Engineer: What surface does the binder have to cover? The target is the CRISPR type III-B/RAMP module-associated protein Cmr5 from Alphaproteobacteria, and the design is a 66-residue minibinder.

Target: MSPRSLDQERARHALDQIRILEQRGTPGKYVSYVKALPAAILANGLGQALATELATQDAAHKKLVEQVTDWLRQAPSSPFSQCMTPKDLLESIFQSDQRAYVWAQAEAIAYIGWLKKLAVAFLDGPASENTKAAGDGG

Starting binder: MDKLTPDEFIALLAIASDNPEMIKKLIKLASKQYKKDKELFDKFIKILDKFDKKKIKKIIKKKKKK

Folding the sequences together gives this model.
């Protein structure tokens, strides 16, 4: 049996990230922003979309770009494996050739697809009821 | 759509197979998500029943909780 597929690795990474937000608190409007980011990437390109996220200085936007940076840093065969920060990633994207750029954009969209679905599943409800009180499901 | 499909829930269960707390959360979320769609709910339950019998029996037999 082969190792886990690349898509399984994306899903595992995204799940770990969303669990961290569930446990430690979700910054501001993170769920809204992750839902919007794929369209912004398709419309404006990866580099401009991520730069726009970081320009807000908002914790939720920054967290989202950090998650994408972390995945692109460790994704198999990534040309961005030395990018430790969002700034490193942006600089590397703007310096990349067409093949690396296309790979990064496709990879980011696939990874964010998992982040989005998991954020909606775990974070976008009325507080993912873990409560022992009332049993209010929602 | 932003909702997870039954196949995606099963993939996540496989990813989290060693984490009983996560398995419980995933089952609860799927149950909430499909509650209003009888056909999808029934499909999910059938898939989950096959998956659960193998994994849940294992977890239950190892019962570390009181």
């Amino acid at each position: 049996m082969s190792p886990r597929s690349l898509d399984q690795e994306r899903a595992r990474h995204a799940l770990d990230q969303i669990r961290i937000l569930e446990q430690r608190g979700t910054p501001g409007k993170y769920v809204s922003y992750v839902k919007a980011l794929p369209a912004a990437i398709l419309a404006n390109g990866l580099g401009q979309a991520l730069a726009t996220e970081l320009a807000t200085q908002d914790a939720a936007h920054k967290k989202l770009v950090e998650q994408v940076t972390d995945w692109l840093r460790q994704a198999p065969s990534s040309p961005f494996s030395q990018c430790m920060t969002p700034k490193d990633l942006l600089e590397s994207i703007f310096q990349s050739d067409q093949r690396a750029y296309v790979w990064a954009q496709a990879e980011a969209i696939a990874y964010i697809g998992w982040l989005k679905k998991l954020a909606v599943a775990f974070l976008d409800g009325p507080a993912s009821e873990n409560t022992k009180a009332a049993g209010d499901g929602g | 759509m932003d909702k997870l499909t039954p196949d995606e829930f099963i993939a996540l269960l496989a990813i989290a197979s060693d984490n009983p707390e996560m398995i419980k959360k995933l089952i609860k979320l799927a149950s909430k998500q499909y509650k209003k769609d009888k056909e999808l709910f029934d499909k999910f339950i059938k898939i989950l029943d096959k998956f659960d019998k193998k994994k849940i029996k294992k977890i239950i037999k190892k019962k570390k909780k009181k």

Analyst: It is a helical surface, where the target's hydrophobic L15, W114, L118, A121 and F122 lie among polar and charged residues such as Q8, R12, R19, E22 and K117. All structures and binding outcomes here are computed predictions, not measurements.

Engineer: Does the binder variant L12V retain, exceed or fall short of the starting design's binding?

Analyst: It is predicted to retain it. The start has no reliable placement on the target, and shortening this helix 1 side chain doesn't supply one, so there are no contacts to compare. The start remains the running best.

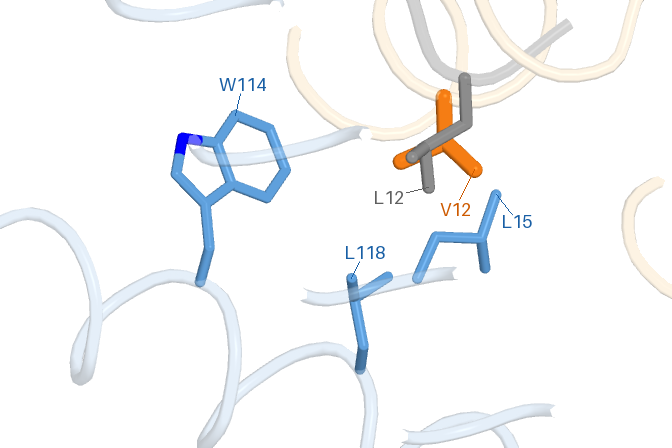
Binder substitution L12V, with the old side chain gray, the new one orange, and target L15, W114 and L118 blue. Throughout, dashed lines are the polar contacts of just the one model drawn; the text follows the consensus of the predictions, so the two can differ.

Engineer: Is A16Y an upgrade over the running best?

Analyst: No, the prediction is a sideways move. Even with a large aromatic ring replacing a methyl group on helix 1, the binder's position stays uncertain. Alanine stays.

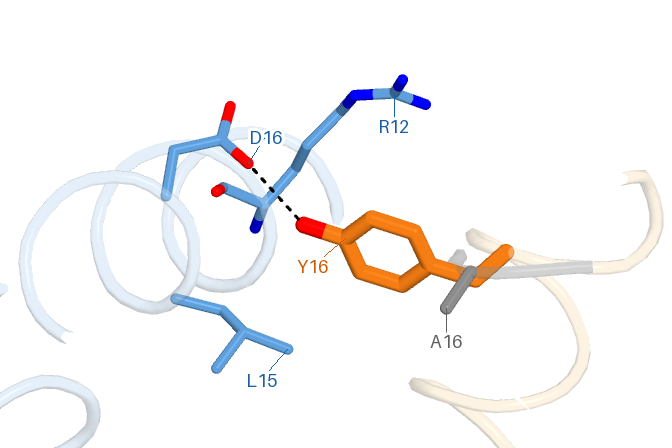
Binder A16Y with target R12, L15 and D16.

Engineer: If the binder carried D2N/A14E, would its binding get stronger?

Analyst: No, predicted binding would stay about the same. This removes a negative charge from the opening loop and adds one to helix 1, still without a dependable complex. Neither substitution is kept.

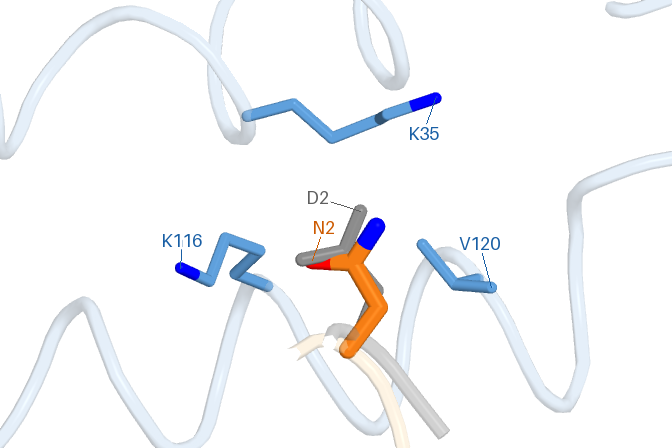
Binder D2N with target K35, K116 and V120.

Engineer: Is binding preserved, improved or reduced following I15V/L29V?

Analyst: Improved in the prediction, making this the running best. The binder now takes a definite position. Its V15, on helix 1, rests against target Q8 and R12, with a backbone hydrogen bond to R12. Its V29, on helix 2, meets target A121 and F122. The smaller valines may let both helices sit closer, though neither can be credited separately.

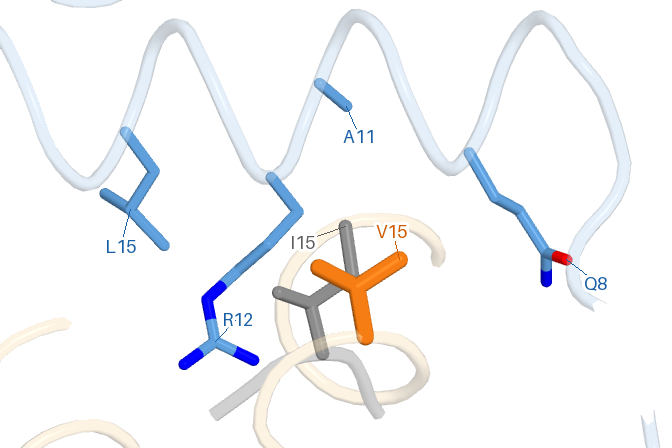
Binder I15V with target Q8, A11, R12 and L15.

Engineer: What's the verdict on D2N alone?

Analyst: Neutral, with computed binding essentially unchanged. The binder's D2 forms salt bridges with target K35 and K116, whereas uncharged asparagine only grazes them and target K117 and V120. Those bridges seem to add little, perhaps because water competes for the charges. D2 stays.

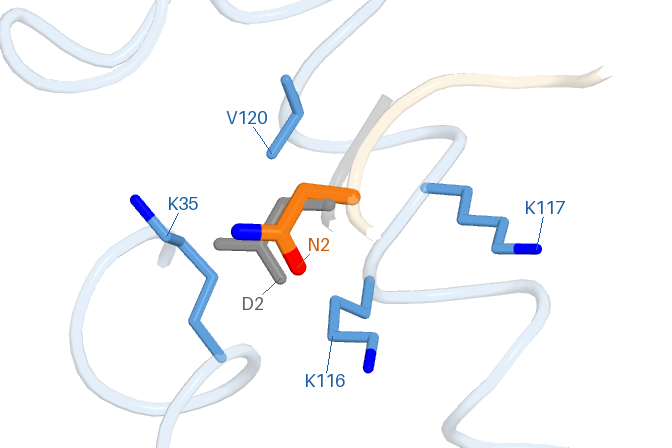
Binder D2N with target K35, K116, K117 and V120.

Engineer: Does L4Q/E8K/M22A/L26M retain, exceed or fall short of the running best's binding?

Analyst: It falls far short in the prediction and is dropped. In the running best, binder L4 lies against target W114, K117 and A121, and binder E8 touches W114 and forms a salt bridge with K117. On helix 2, M22 covers target L15 and R19, and L26 meets target F122. The variant has no reliable placement. Reversing a charge beside a lysine and removing hydrophobic bulk could both hurt, but their effects can't be separated.

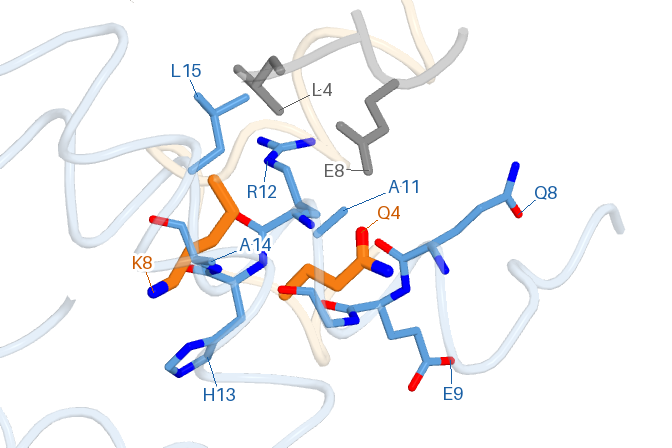
Binder E8K and L4Q laid onto the earlier design's pose, with target residues Q8 through L15.

Engineer: Is K25R an upgrade for binding?

Analyst: Yes, a predicted upgrade, and the new running best. On helix 2, arginine keeps the lysine's salt bridge to target E22, and neighbouring binder L26 gains contact with target L15. The arginine also comes near the like charge of target R19. Its reach and broad charged group may fit well enough to outweigh that repulsion.

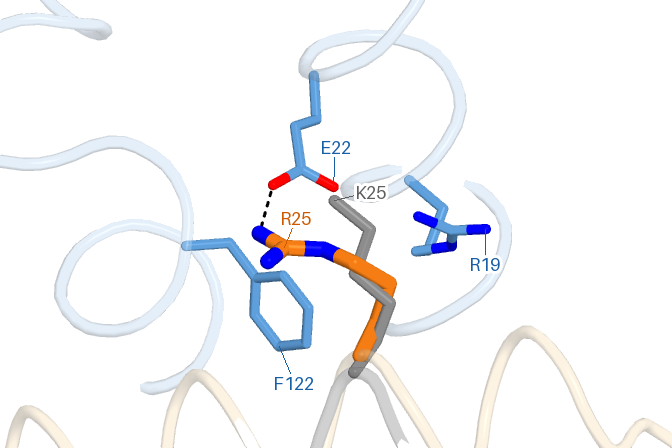
Binder K25R with target R19, E22 and F122.

Engineer: If the binder carried R25T, would it bind more strongly?

Analyst: No, binding is expected to weaken instead, and the pose becomes uncertain. Threonine removes the repulsion with target R19 but is uncharged and probably too short to reach target E22. That suggests the bridge is worth more than the repulsion costs. R25 stays.

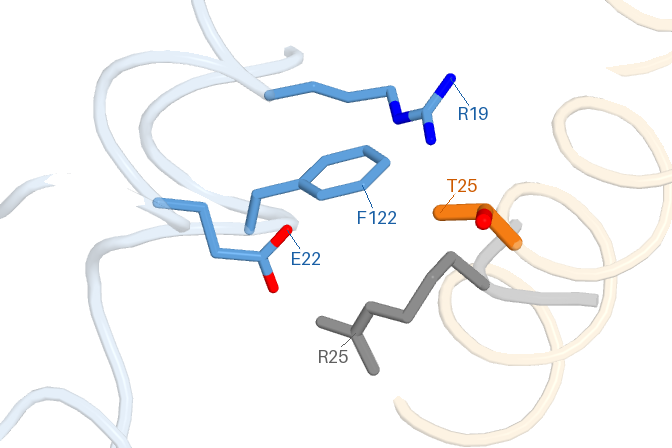
Binder R25T with target R19, E22 and F122.

Engineer: Is binding preserved, improved or reduced following L4F/K64I?

Analyst: Reduced, as modelled, so neither is kept. In the loop, binder L4 contacts target K117, while phenylalanine also reaches W114 and L118, and binder A11 gains contact with W114. However, binder V15 loses a backbone hydrogen bond to target R4, and binder L26 leaves target L15. Position 64, on helix 3, makes no lasting contact either way. The ring may shift the binder, but an indirect effect of K64I is also possible.

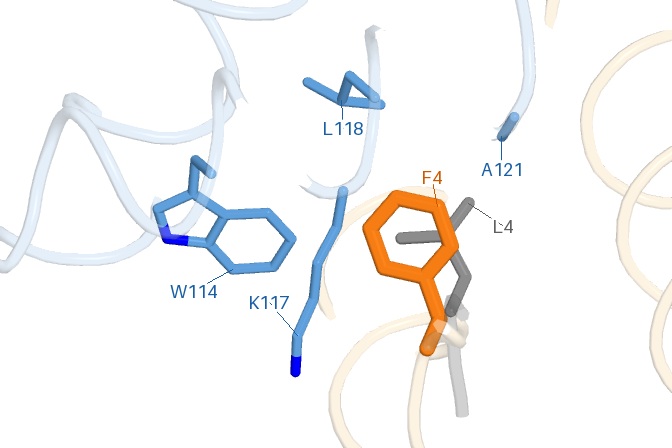
Binder L4F with target W114, K117, L118 and A121.

Engineer: What's the verdict on D2N now that the binder has R25?

Analyst: Neutral again for predicted binding. The salt bridges to target K35 and K116 give way to simple contact with K116, which reinforces the inference that this charge is dispensable. The running best is unchanged.

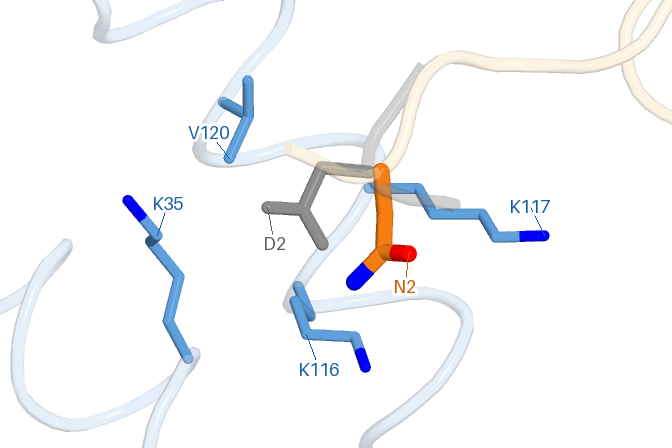
Binder D2N with target K35, K116, K117 and V120.

Engineer: Does L26D retain, exceed or fall short of the running best's binding?

Analyst: It is predicted to fall far short and is discarded. Binder L26 nestles against target L15 and F122, while the aspartate variant finds no clear pose. Burying a carboxylate against those hydrophobic side chains would probably strip away its water with nothing to compensate.

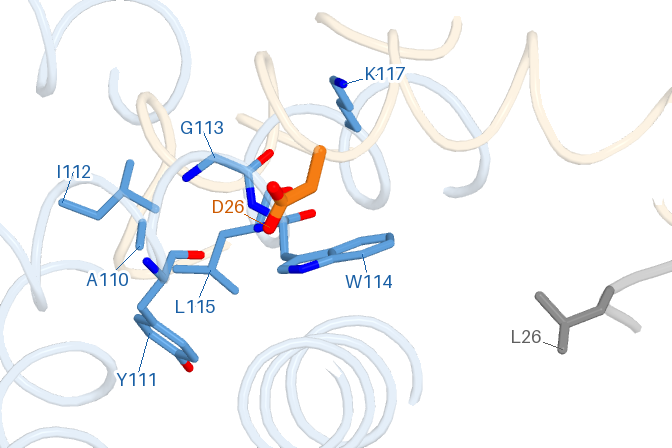
Binder L26D laid onto the earlier design's pose, with target residues including Y111, W114 and K117.

Engineer: Is L26Y an upgrade?

Analyst: No, a large predicted downgrade, so leucine stays. Tyrosine could in principle stack with target F122, yet the binder's placement becomes unreliable. Its ring may be too bulky or its hydroxyl poorly accommodated. Together with aspartate, it suggests a site selective for both shape and hydrophobicity.

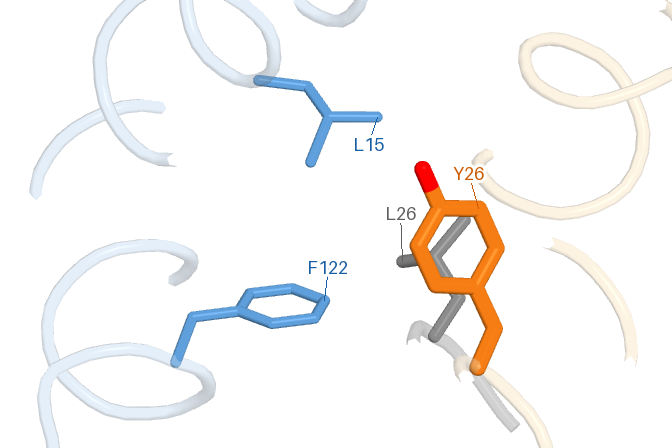
Binder L26Y with target L15 and F122.

Engineer: If the binder carried L4M/V15A/A16N/V29I, would binding get stronger?

Analyst: No, modelled binding would weaken sharply, and none is kept. Beforehand, binder L4 meets target K117, and binder V15 lies against target R4, Q8 and R12, with backbone hydrogen bonds to the arginines. Binder A16 skims target R12 and L15, and binder V29 meets target A121 and F122. Afterwards there is no trustworthy pose. Disturbing both valines is a plausible cause, but no substitution is isolated.

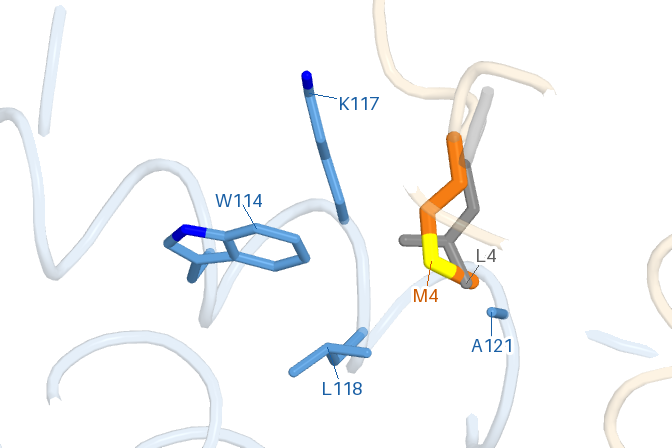
Binder L4M with target W114, K117, L118 and A121.

Engineer: Is binding preserved, improved or reduced following A11T in the binder?

Analyst: Improved, by prediction, and it joins the running best. Alanine on helix 1 only brushes target W114, whereas threonine sits against both W114 and Q8. With a methyl and a hydroxyl, it plausibly suits a gap between a ring and an amide. Binder K3 also gains a backbone hydrogen bond to target K117, and binder Q33 reaches target A121.

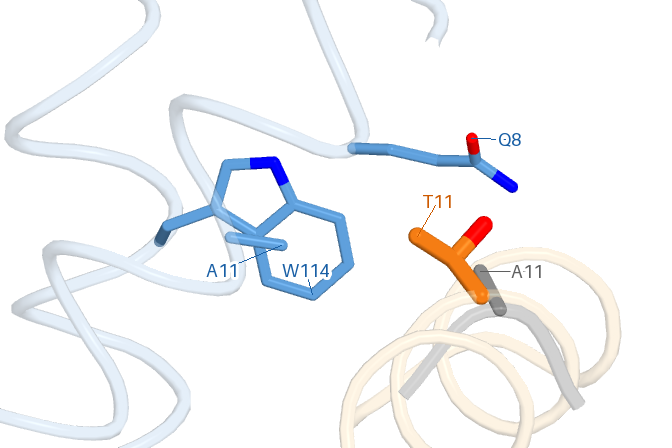
Binder A11T with target Q8, A11 and W114.

Engineer: What's the verdict on L12N/V15A?

Analyst: Unfavourable, with much weaker predicted binding, so both are dropped. Binder L12 covers target W114 and L118, and binder V15 meets target Q8 and R12. Making the first polar and trimming the second leaves no settled pose. Helix 1 probably loses important packing, though either change could be mainly responsible.

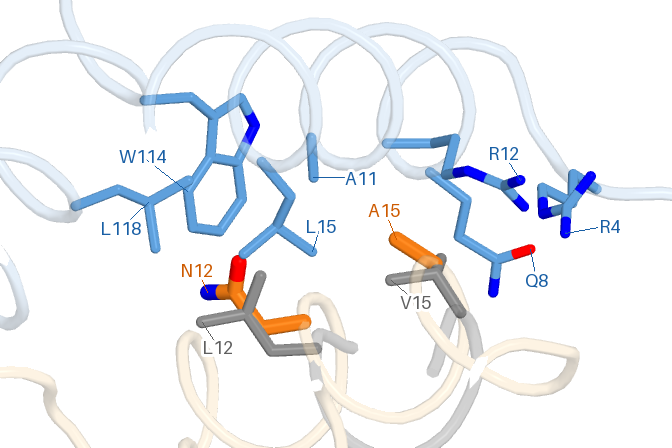
Binder V15A and L12N with target residues including Q8, R12, W114 and L118.

Engineer: Does M1S/D2N/L4F/A14E retain, exceed or fall short of the running best's binding?

Analyst: It exceeds it in the prediction, and all four are carried forward. Binder F4 lies firmly against target W114, K117, L118 and A121, where leucine makes only glancing contact. On helix 1, E14 turns a light touch on target Q8 into a hydrogen bond. Binder N2 gives up the salt bridges but stays on target V120, and position 1 grazes target K116 and K117 either way. Binder Q33 loses target A121.

The ring and hydrogen bond are plausible contributors, but neither is isolated. F4 also appears in the weaker-predicted L4F/K64I variant, so its value may depend on the surrounding sequence.

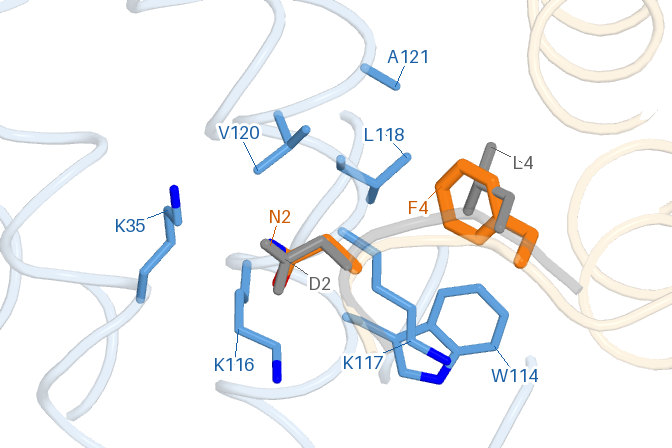
Binder D2N and L4F with target K35, W114, K116, K117, L118, V120 and A121.

Engineer: Is A16Y an upgrade over this running best?

Analyst: No, it's a sideways move for computed binding. Alanine has no consistent contact, while tyrosine hydrogen bonds to target R12 and D16 and leans on R12 and L15. The added contacts don't explain the flat result. Alanine stays.

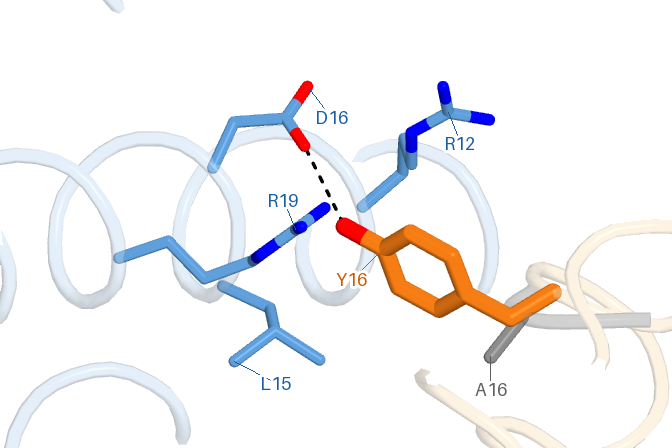
Binder A16Y with target R12, L15, D16 and R19.

Engineer: If the binder carried F4H/L12A/E14Q/R25A, would binding get stronger?

Analyst: No, it is expected to weaken greatly, and the variant is set aside with no dependable pose. F4H and L12A reduce the hydrophobic surface facing target W114 and L118. E14Q neutralizes a partner of target Q8, and R25A removes the side chain that bridges to target E22 and now also touches F122. Any of these could contribute.

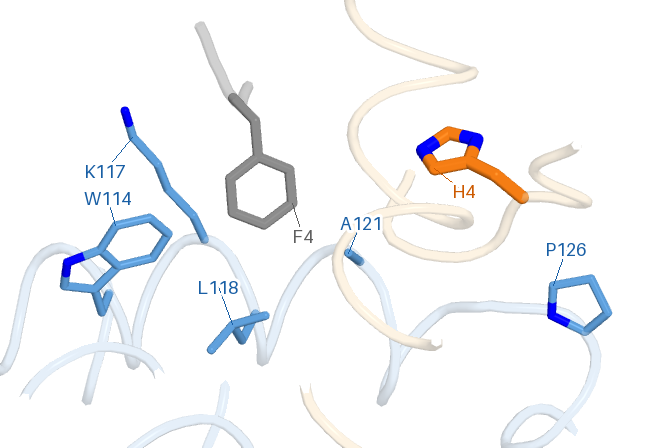
Binder F4H laid onto the earlier design's pose, with target W114, K117, L118, A121 and P126.

Engineer: Is binding preserved, improved or reduced following M22L?

Analyst: Improved, as modelled, so it becomes the running best. Leucine on helix 2 keeps methionine's contacts with target L15 and R19 but loses F122, and binder F4 loses target W114. The contacts don't explain the gain. Leucine is less flexible and may cost less to hold in place, but that is only an inference.

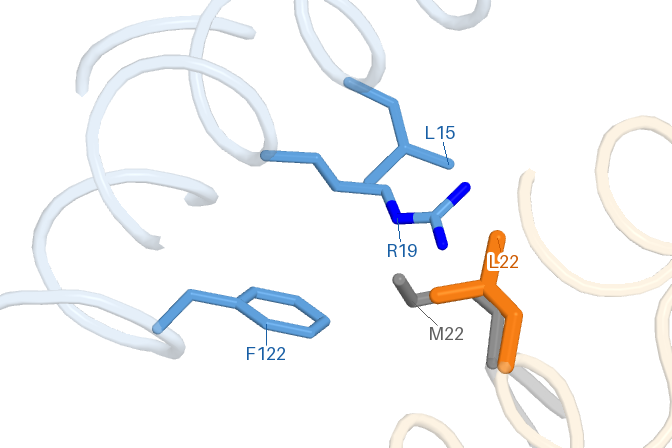
Binder M22L with target L15, R19 and F122.

Engineer: Which design is best overall?

Analyst: That M22L variant, which carries M1S/D2N/L4F/A11T/A14E/I15V/M22L/K25R/L29V relative to the start. Its predicted binding is far better, and its interface is modelled with confidence.

Final binder: SNKFTPDEFITLLEVASDNPELIKRLIKVASKQYKKDKELFDKFIKILDKFDKKKIKKIIKKKKKK

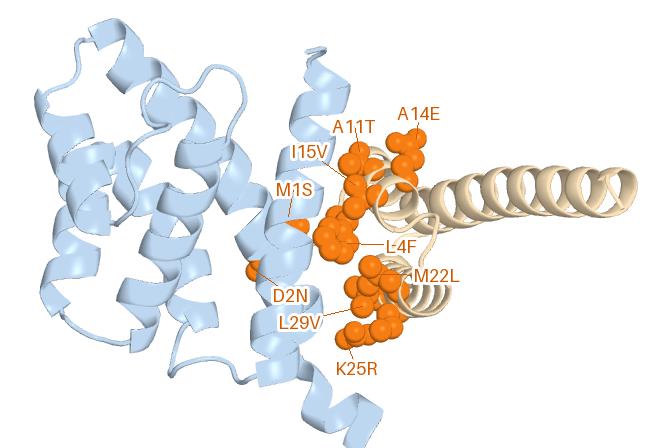
The whole final complex, with the target pale blue, the binder pale orange, and side chains that differ from the start as orange spheres.

Engineer: So what does this target want from a binder?

Analyst: The predictions favour a closely fitted hydrophobic centre. Binder F4 and L12 together cover target W114, K117, L118 and A121, while leucines at binder positions 22 and 26 cover target L15, R19 and F122. Compact, branched side chains suit the flanks: threonine at 11 between target Q8 and W114, valine at 15 against target Q8 and R12, and valine at 29 against target A121, with the valines supported as a pair.

Around that centre, they favour arginine at binder position 25 to reach target E22. Binder E8 pairs with target K117, and binder E14 with target R4 and Q8, although neither glutamate is tested alone. The backbone of binder K3 also bonds to target K117. A charge at binder position 2 or a tyrosine at 16 makes little predicted difference.

The clearest things to avoid are aspartate or tyrosine at binder position 26 and threonine at 25. With less certainty, because the substitutions come in groups, the predictions also disfavour polar residues at 4 or 12, a positive charge at 8, and alanine at 12, 15, 22 or 25.